Biochemist: How does a small protein grip a site where greasy side chains lie beside exposed backbone and charged groups? It has to cover the hydrocarbon without stranding polar atoms away from water.

Structural biologist: That is the problem posed by this surface of the toxin CcdB from Reyranella. Every structure and binding outcome we discuss is a computational prediction, and none comes from an assay.

Biochemist: The target sequence is: MQLEVFANPLPRARRAFPYVVVLQSDISVQGSERIITFLAARSQVASVVGRLTPIVEFAGKEFVVLMPWMTSVPVSELRTPVADLRGFRDRIVDAIDWLFLDI

The starting minibinder, 63 residues long, is: PPEDEREIRRFRMPGMPNSPVIRVYEREDGQVVLDFDGDRVTLNPPAEVVLEGFAFFEEVEEQ

The predicted pose of the binder on its target:
């Protein structure tokens, strides 16, 4: 499940945040919730200041990963993955390191 | 925050009382800004749409 992309479980928010990506490691999958963050379509982002929002791509479109805006959601809300961001692992991990390790 | 922004809501990751506060601003032109300790993202969708994404967050009531 880690680094898999799902439709945002909140349909009324999908215009702003169409997708979420699971950040939580598969090793820690004993809980009923998963830590996620939002993906916003790059076309809907007017500007970015800082280094915590890496750009990823899937299905021919670019998305901004809103790393600081993490939350947990029930795993039952995450049904069918629509993409896989493992090819962007280094970029995503770098943003996580910056967020938590003050580097 | 800049004079053309109004802070409308505050959130925190649930169960993490020491996590940084996420501030949501609305600009005079209707754009929404998400701010986390100076890292900012300005979004085109209106506040009523953006705020729907925070249903799984804990709202912060203090100034």
């Amino acid at each position: 499940m880690q680094l898999e992309v799902f439709a945002n479980p909140l349909p009324r928010a999908r215009r702003a945040f169409p997708y979420v990506v699971v950040l939580q490691s598969d090793i820690s999958v004993q809980g009923s919730e998963r830590i996620i963050t939002f993906l916003a379509a790059r076309s809907q982002v007017a500007s970015v200041v800082g280094r915590l929002t890496p750009i990823v791509e899937f299905a021919g479109k670019e998305f901004v990963v809103l790393m600081p805006w993490m939350t947990s959601v029930p795993v039952s809300e995450l049904r069918t993955p629509v993409a896989d961001l493992r090819g962007f692992r280094d970029r995503i991990v770098d943003a996580i390191d910056w967020l938590f390790l003050d580097i | 925050p800049p004079e053309d922004e109004r802070e409308i809501r505050r959130f925190r990751m649930p169960g993490m009382p020491n996590s940084p506060v996420i501030r949501v601003y609305e600009r005079e032109d209707g754009q929404v800004v998400l701010d986390f300790d100076g890292d900012r993202v300005t979004l085109n969708p209106p506040a009523e749409v953006v705020l729907e994404g925070f249903a799984f967050f804990e709202e912060v009531e203090e100034q």

Each mutant is made from the baseline, the best design so far, and compared with it. What do the binder substitutions Q31N and F57N do?

Structural biologist: Computed binding goes down. The binder's loop residue F57 nestles among the target's F38, W69, M70 and T71, whereas asparagine only hydrogen-bonds to T71. Position 31, in strand 3, grazes the target's A46 either way. Losing the ring is the likelier cause, though the substitutions aren't separated.

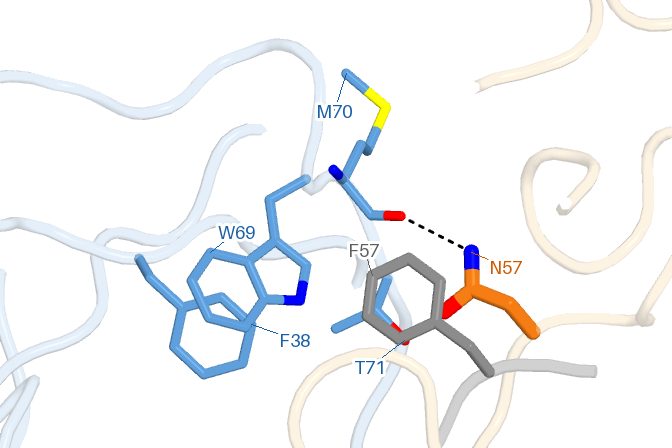
F57N beside target F38, W69, M70 and T71, with the old side chain gray, the new one orange and target residues blue. The close-ups each come from a single predicted structure, whose polar contacts are dashed; the text follows the consensus of the predictions, so the two can differ.

Biochemist: What about L34K and F36W in strand 3, with D39N and L43I in strand 4?

Structural biologist: Predicted binding is sharply reduced, and no reliable complex emerges. In the baseline, binder L34 lies against target F17 and W69, binder L43 against F17, and binder F36 and D39 both meet target L52. A lysine charge beside those aromatic rings may be costly, but any of the four could contribute.

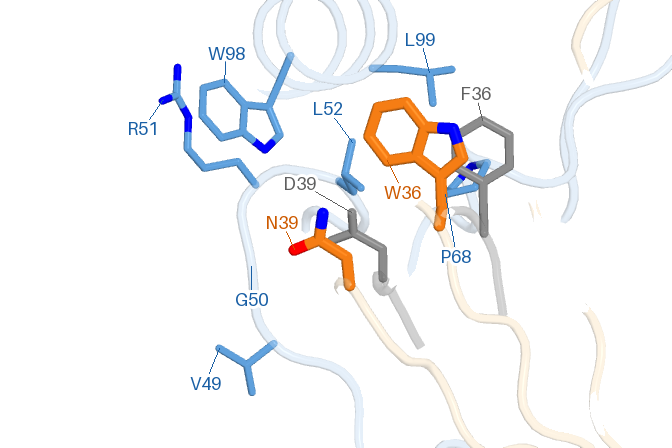
F36W and D39N with target V49, G50, R51, L52, P68, W98 and L99.

Biochemist: And L34V, T42V, P45R and F56R?

Structural biologist: Computed binding goes down steeply, leaving no trustworthy pose. Valine lacks the hydroxyl with which binder T42 bonds to target S47. The arginines replace nonpolar loop residues: P45, against target A16 and Q44, and F56, against target L10, V73 and P74. Several anchors may be disturbed together.

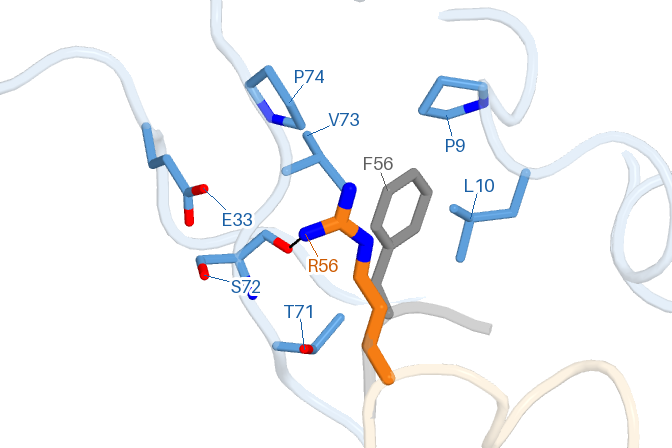
F56R with target residues including L10, T71, V73 and P74.

Biochemist: How do P14T, D39Q, V41Y and G53L fare?

Structural biologist: Predicted binding is reduced, and the binder's placement becomes uncertain. Its V41, in strand 4, fits among target V45, L66 and W69, where tyrosine may be too large. Leucine also adds bulk at helix position 53, close to the target, so I can't single out a culprit.

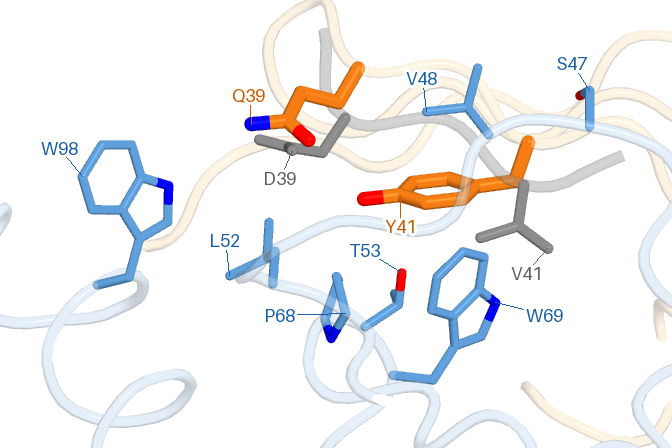
V41Y and D39Q with target residues including V48, L52, P68 and W69.

Biochemist: What happens with M13R, D39N, P45M and G53A?

Structural biologist: Computed binding goes up, and all four enter the baseline. In a binder loop, R13 trades methionine's contact with target M70 for a hydrogen bond to the target backbone at P68. Binder M45 keeps target A16 and Q44 and also reaches F17. Binder A53 rests on target A13 and F17, which glycine only skims. Binder N39, like aspartate, touches target L52 and bonds to the backbone of R51. Better nonpolar coverage plausibly helps, but the gain belongs to the group.

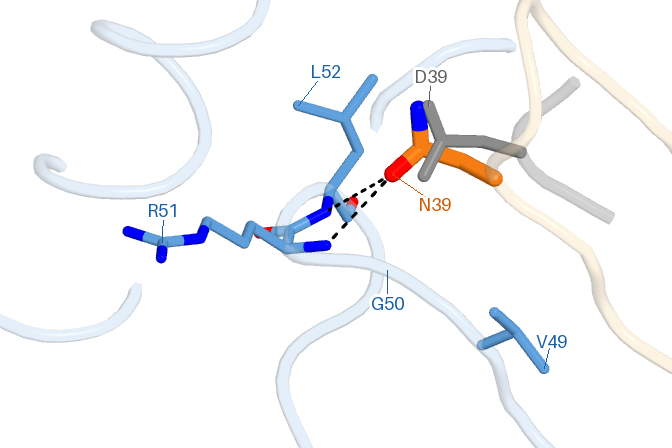
D39N beside target V49, G50, R51 and L52.

Biochemist: From there, what about D37N, T42I, N44P and E62P?

Structural biologist: Predicted binding is greatly reduced, with no dependable pose. In the baseline, binder T42 pairs backbone to backbone with target A46 and S47, and binder N44 with target Q44. Proline has no amide hydrogen and restricts the chain, while isoleucine removes threonine's hydroxyl, so this pairing probably suffers. Binder D37 and E62 have little or no contact to lose.

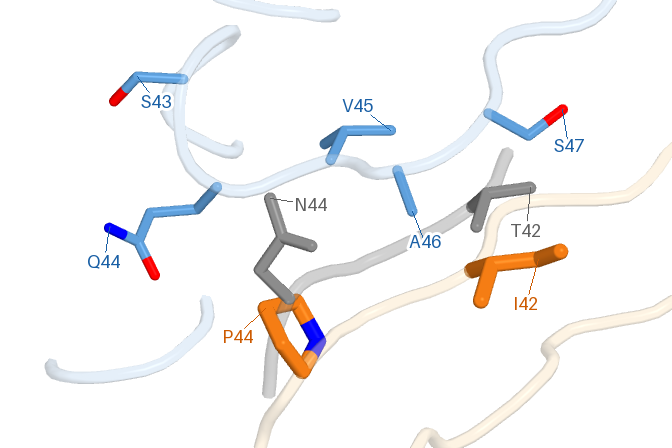
T42I and N44P along target S43, Q44, V45, A46 and S47.

Biochemist: And A55Y alone?

Structural biologist: Predicted binding is essentially unchanged, so alanine stays. Either side chain at this loop position leans on target R12, and the larger ring finds no additional partner.

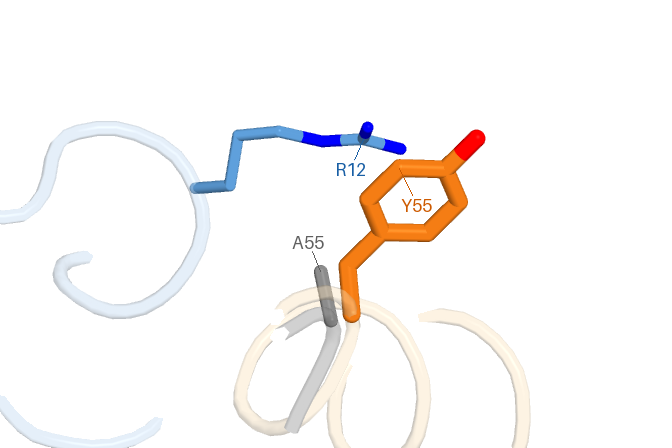
A55Y next to target R12.

Biochemist: What comes of D37R, T42F, L43W and A53M?

Structural biologist: Computed binding goes down. Binder R37 now meets target D102, binder W43 extends beyond target F17 to A40, V45 and L66, and binder M53 reaches target F38 and W69. However, binder F42 keeps only the backbone pairing and loses the side-chain bond to target S47. That loss, or crowding, may outweigh the added contact.

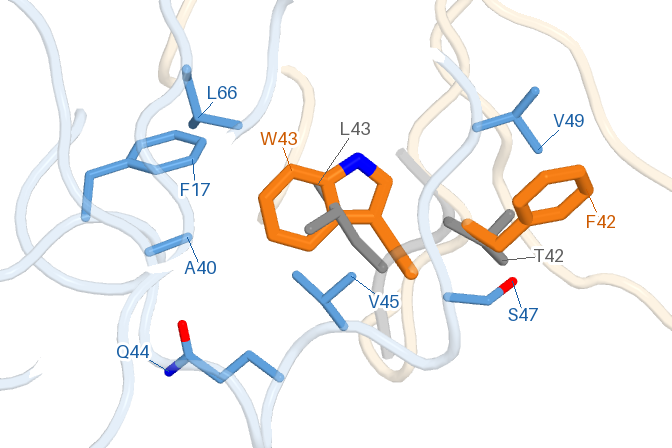
T42F and L43W with target residues including F17, A40, V45, S47 and L66.

Biochemist: What does F36T do?

Structural biologist: Predicted binding is improved, and T36 is carried forward. The phenylalanine in strand 3 lies against target L52, P68, W69 and L99; threonine instead hydrogen-bonds to W69. Binder N39 loses its bond to target R51, yet the balance is favorable. I infer that a small polar partner suits this spot better than a bulky ring.

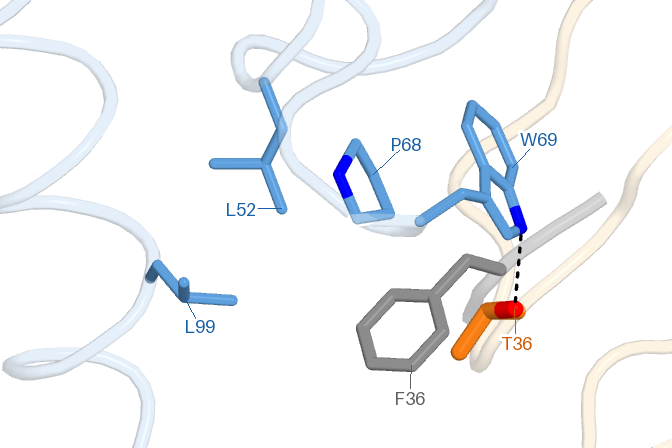
F36T among target L52, P68, W69 and L99.

Biochemist: And next door, D35E?

Structural biologist: Computed binding stays about level, and D35 remains. Both acids merely brush target W69. A new contact between binder N39 and target P68 makes no evident difference.

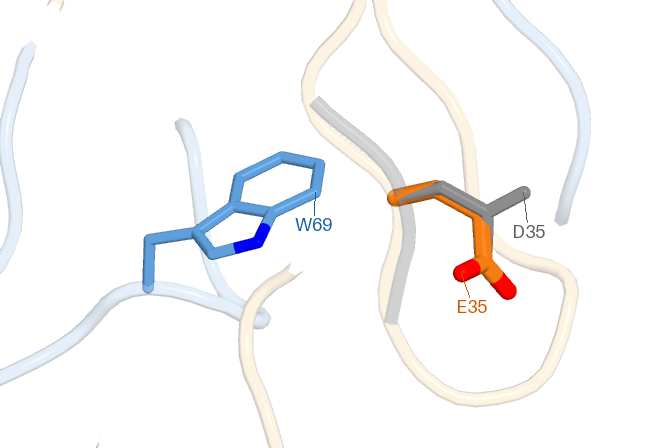
D35E near target W69.

Biochemist: How about I22M, L43Y, N44G and E48L?

Structural biologist: Predicted binding is reduced. Binder Y43 gains a hydrogen bond to the backbone of target A16, and binder M22, in strand 2, still touches target W69. But binder G44 retains only its backbone bond to target Q44, and binder T36 and V41 lose their hold on W69. In the helix, binder L48 has no lasting contact. Rearrangement around the tryptophan, or glycine's flexibility, could be responsible.

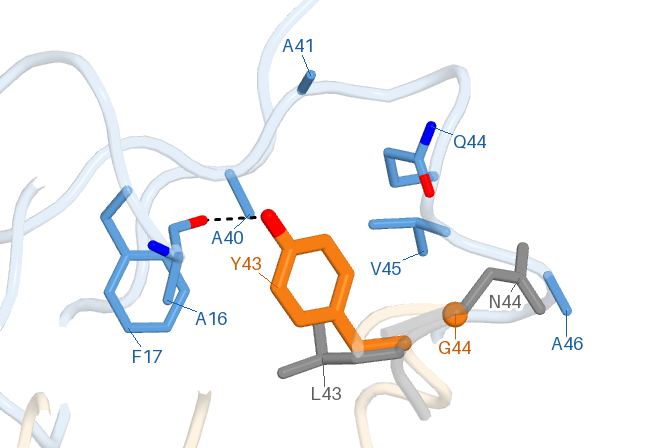
L43Y and N44G with target residues including A16, F17, A40, Q44 and V45.

Biochemist: What about N18E?

Structural biologist: Predicted binding is much the same, so it isn't kept. Neither side chain at this loop position engages the target consistently.

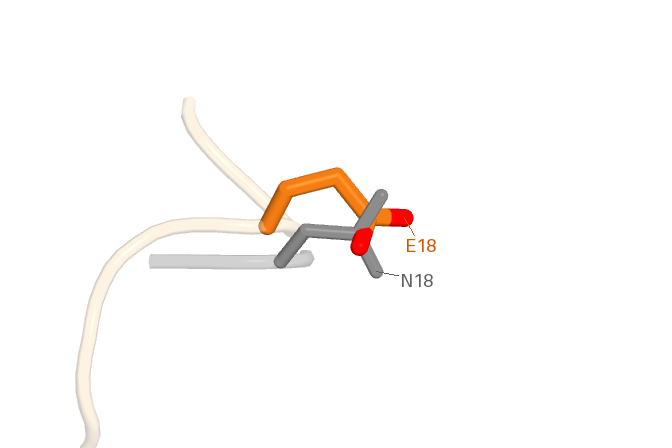
N18E, with no target residue close enough to be drawn.

Biochemist: And R40Y, V41D, L43S and F57S?

Structural biologist: Computed binding goes down a long way, and no convincing pose remains. Aspartate would put a charge where binder V41 meets target V45, L66 and W69. The serines remove hydrocarbon that covers target F17 and T71. Stripping nonpolar character from this face is a likely explanation, though the individual costs are unknown.

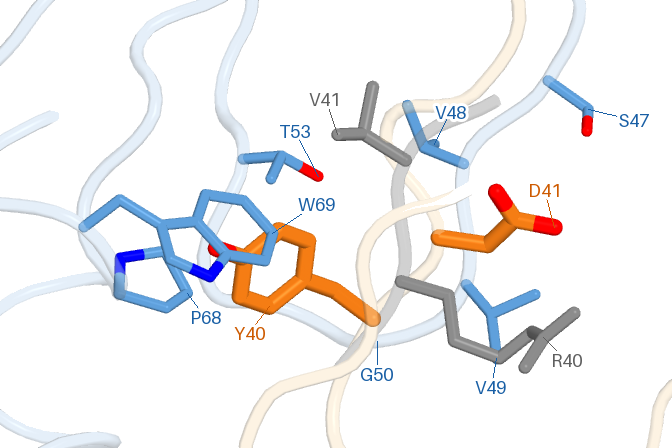
V41D and R40Y laid onto the earlier design's pose, with target residues including S47, V49, P68 and W69.

Biochemist: What do R9K and Q31R give?

Structural biologist: Computed binding holds roughly steady, and the baseline stands. Binder R31 settles more closely against target A46, without apparent benefit, while position 9 in strand 1 stays out of the interface.

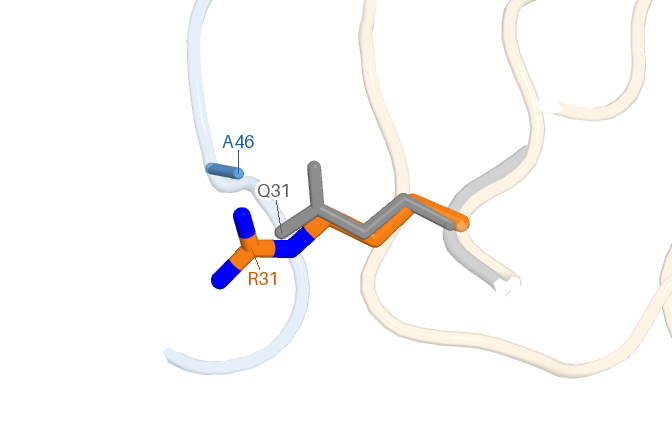
Q31R beside target A46.

Biochemist: How do R40L and F54N fare?

Structural biologist: Predicted binding is reduced. Binder L40 preserves the backbone pairing with target V49, and binder N54, in the helix, still touches target W69. Elsewhere, binder I22 loses its contact with W69, T36 its hydrogen bond to that residue, and R13 a bond the baseline makes to the backbone of target M70. Perhaps the F54 ring helps organize this region, but it isn't changed alone.

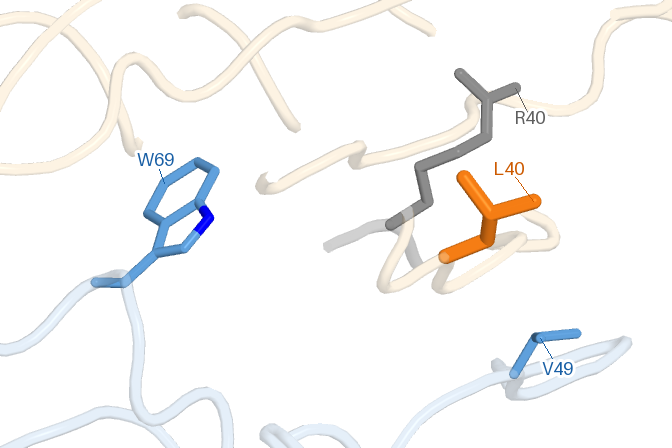
R40L with target V49 and W69.

Biochemist: What about V21L and V32T?

Structural biologist: Computed binding goes up, and both join the baseline. Neither position, in a loop and strand 3 respectively, has a stable target contact before or after. Binder F57 regains target F38, while binder M45, A53 and A55 let go of target F17, A13 and R12, respectively. The contacts don't explain the gain; an effect on the binder's own fold is possible.

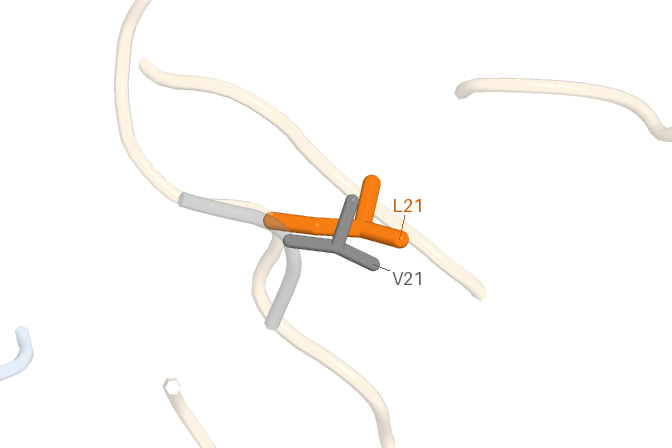
V21L, with no target residue near enough to be drawn.

Biochemist: And N39D, restoring the starting residue?

Structural biologist: Computed binding goes down, so N39 stays. Both side chains touch target L52; farther away, binder F57 loses target F38, while binder A53 and A55 recover their lost contacts. This mutant isolates a preference for asparagine in this baseline, perhaps because a neutral amide is easier than a carboxylate to shield from water beside leucine.

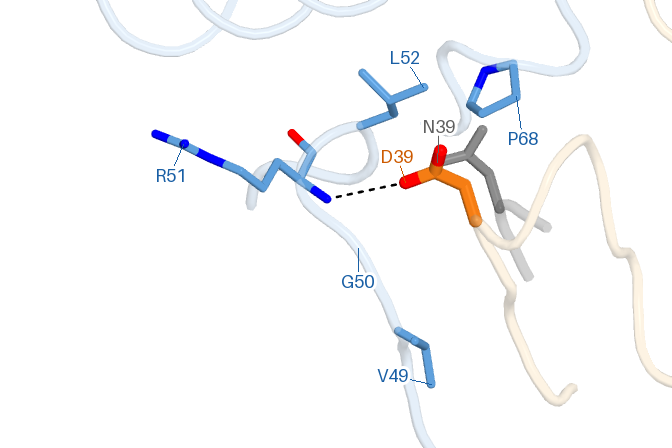
N39D with target V49, G50, R51, L52 and P68.

Biochemist: Which design is best overall?

Structural biologist: The one carrying M13R, V21L, V32T, F36T, D39N, P45M and G53A. Its predicted binding is greatly improved over the start, and its interface is modelled with confidence. Its sequence is: PPEDEREIRRFRRPGMPNSPLIRVYEREDGQTVLDTDGNRVTLNMPAEVVLEAFAFFEEVEEQ

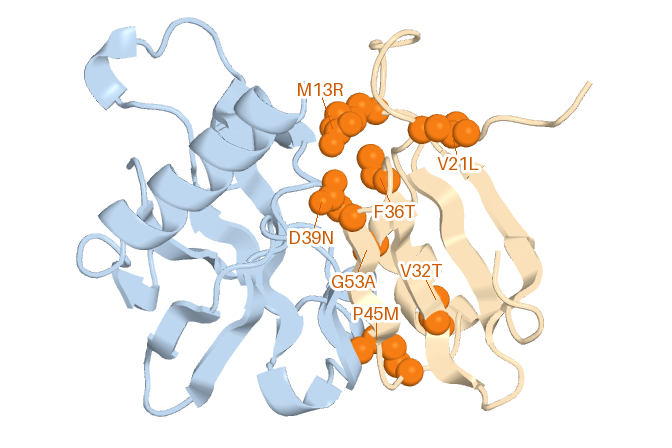
The final complex, with the target pale blue, the binder pale orange and side chains that differ from the start as orange spheres.

Biochemist: So what does this target want from a binder?

Structural biologist: The predictions favor a strand whose backbone, at binder positions 40, 42 and 44, pairs with target V49, S47, A46 and Q44, with binder T42 adding its hydroxyl. Alongside it, they favor moderately sized nonpolar side chains: binder I22, L34 and V41 on target W69, and binder L43 and A53 on target F17. Binder M45 covers target A16, binder F56 and F57 cover target L10 and F38, and binder E52 forms a salt bridge with target R12.

The clearest individual preferences are threonine at 36 and asparagine over aspartate at 39; binder R13, M45 and A53 are supported only as part of a group. The warnings also come from combined substitutions, so they are tentative: the predictions favor avoiding charge at 34, 41 and 56, large rings at 41 through 43, proline or glycine at 44, and small polar replacements for the phenylalanines at 54 and 57.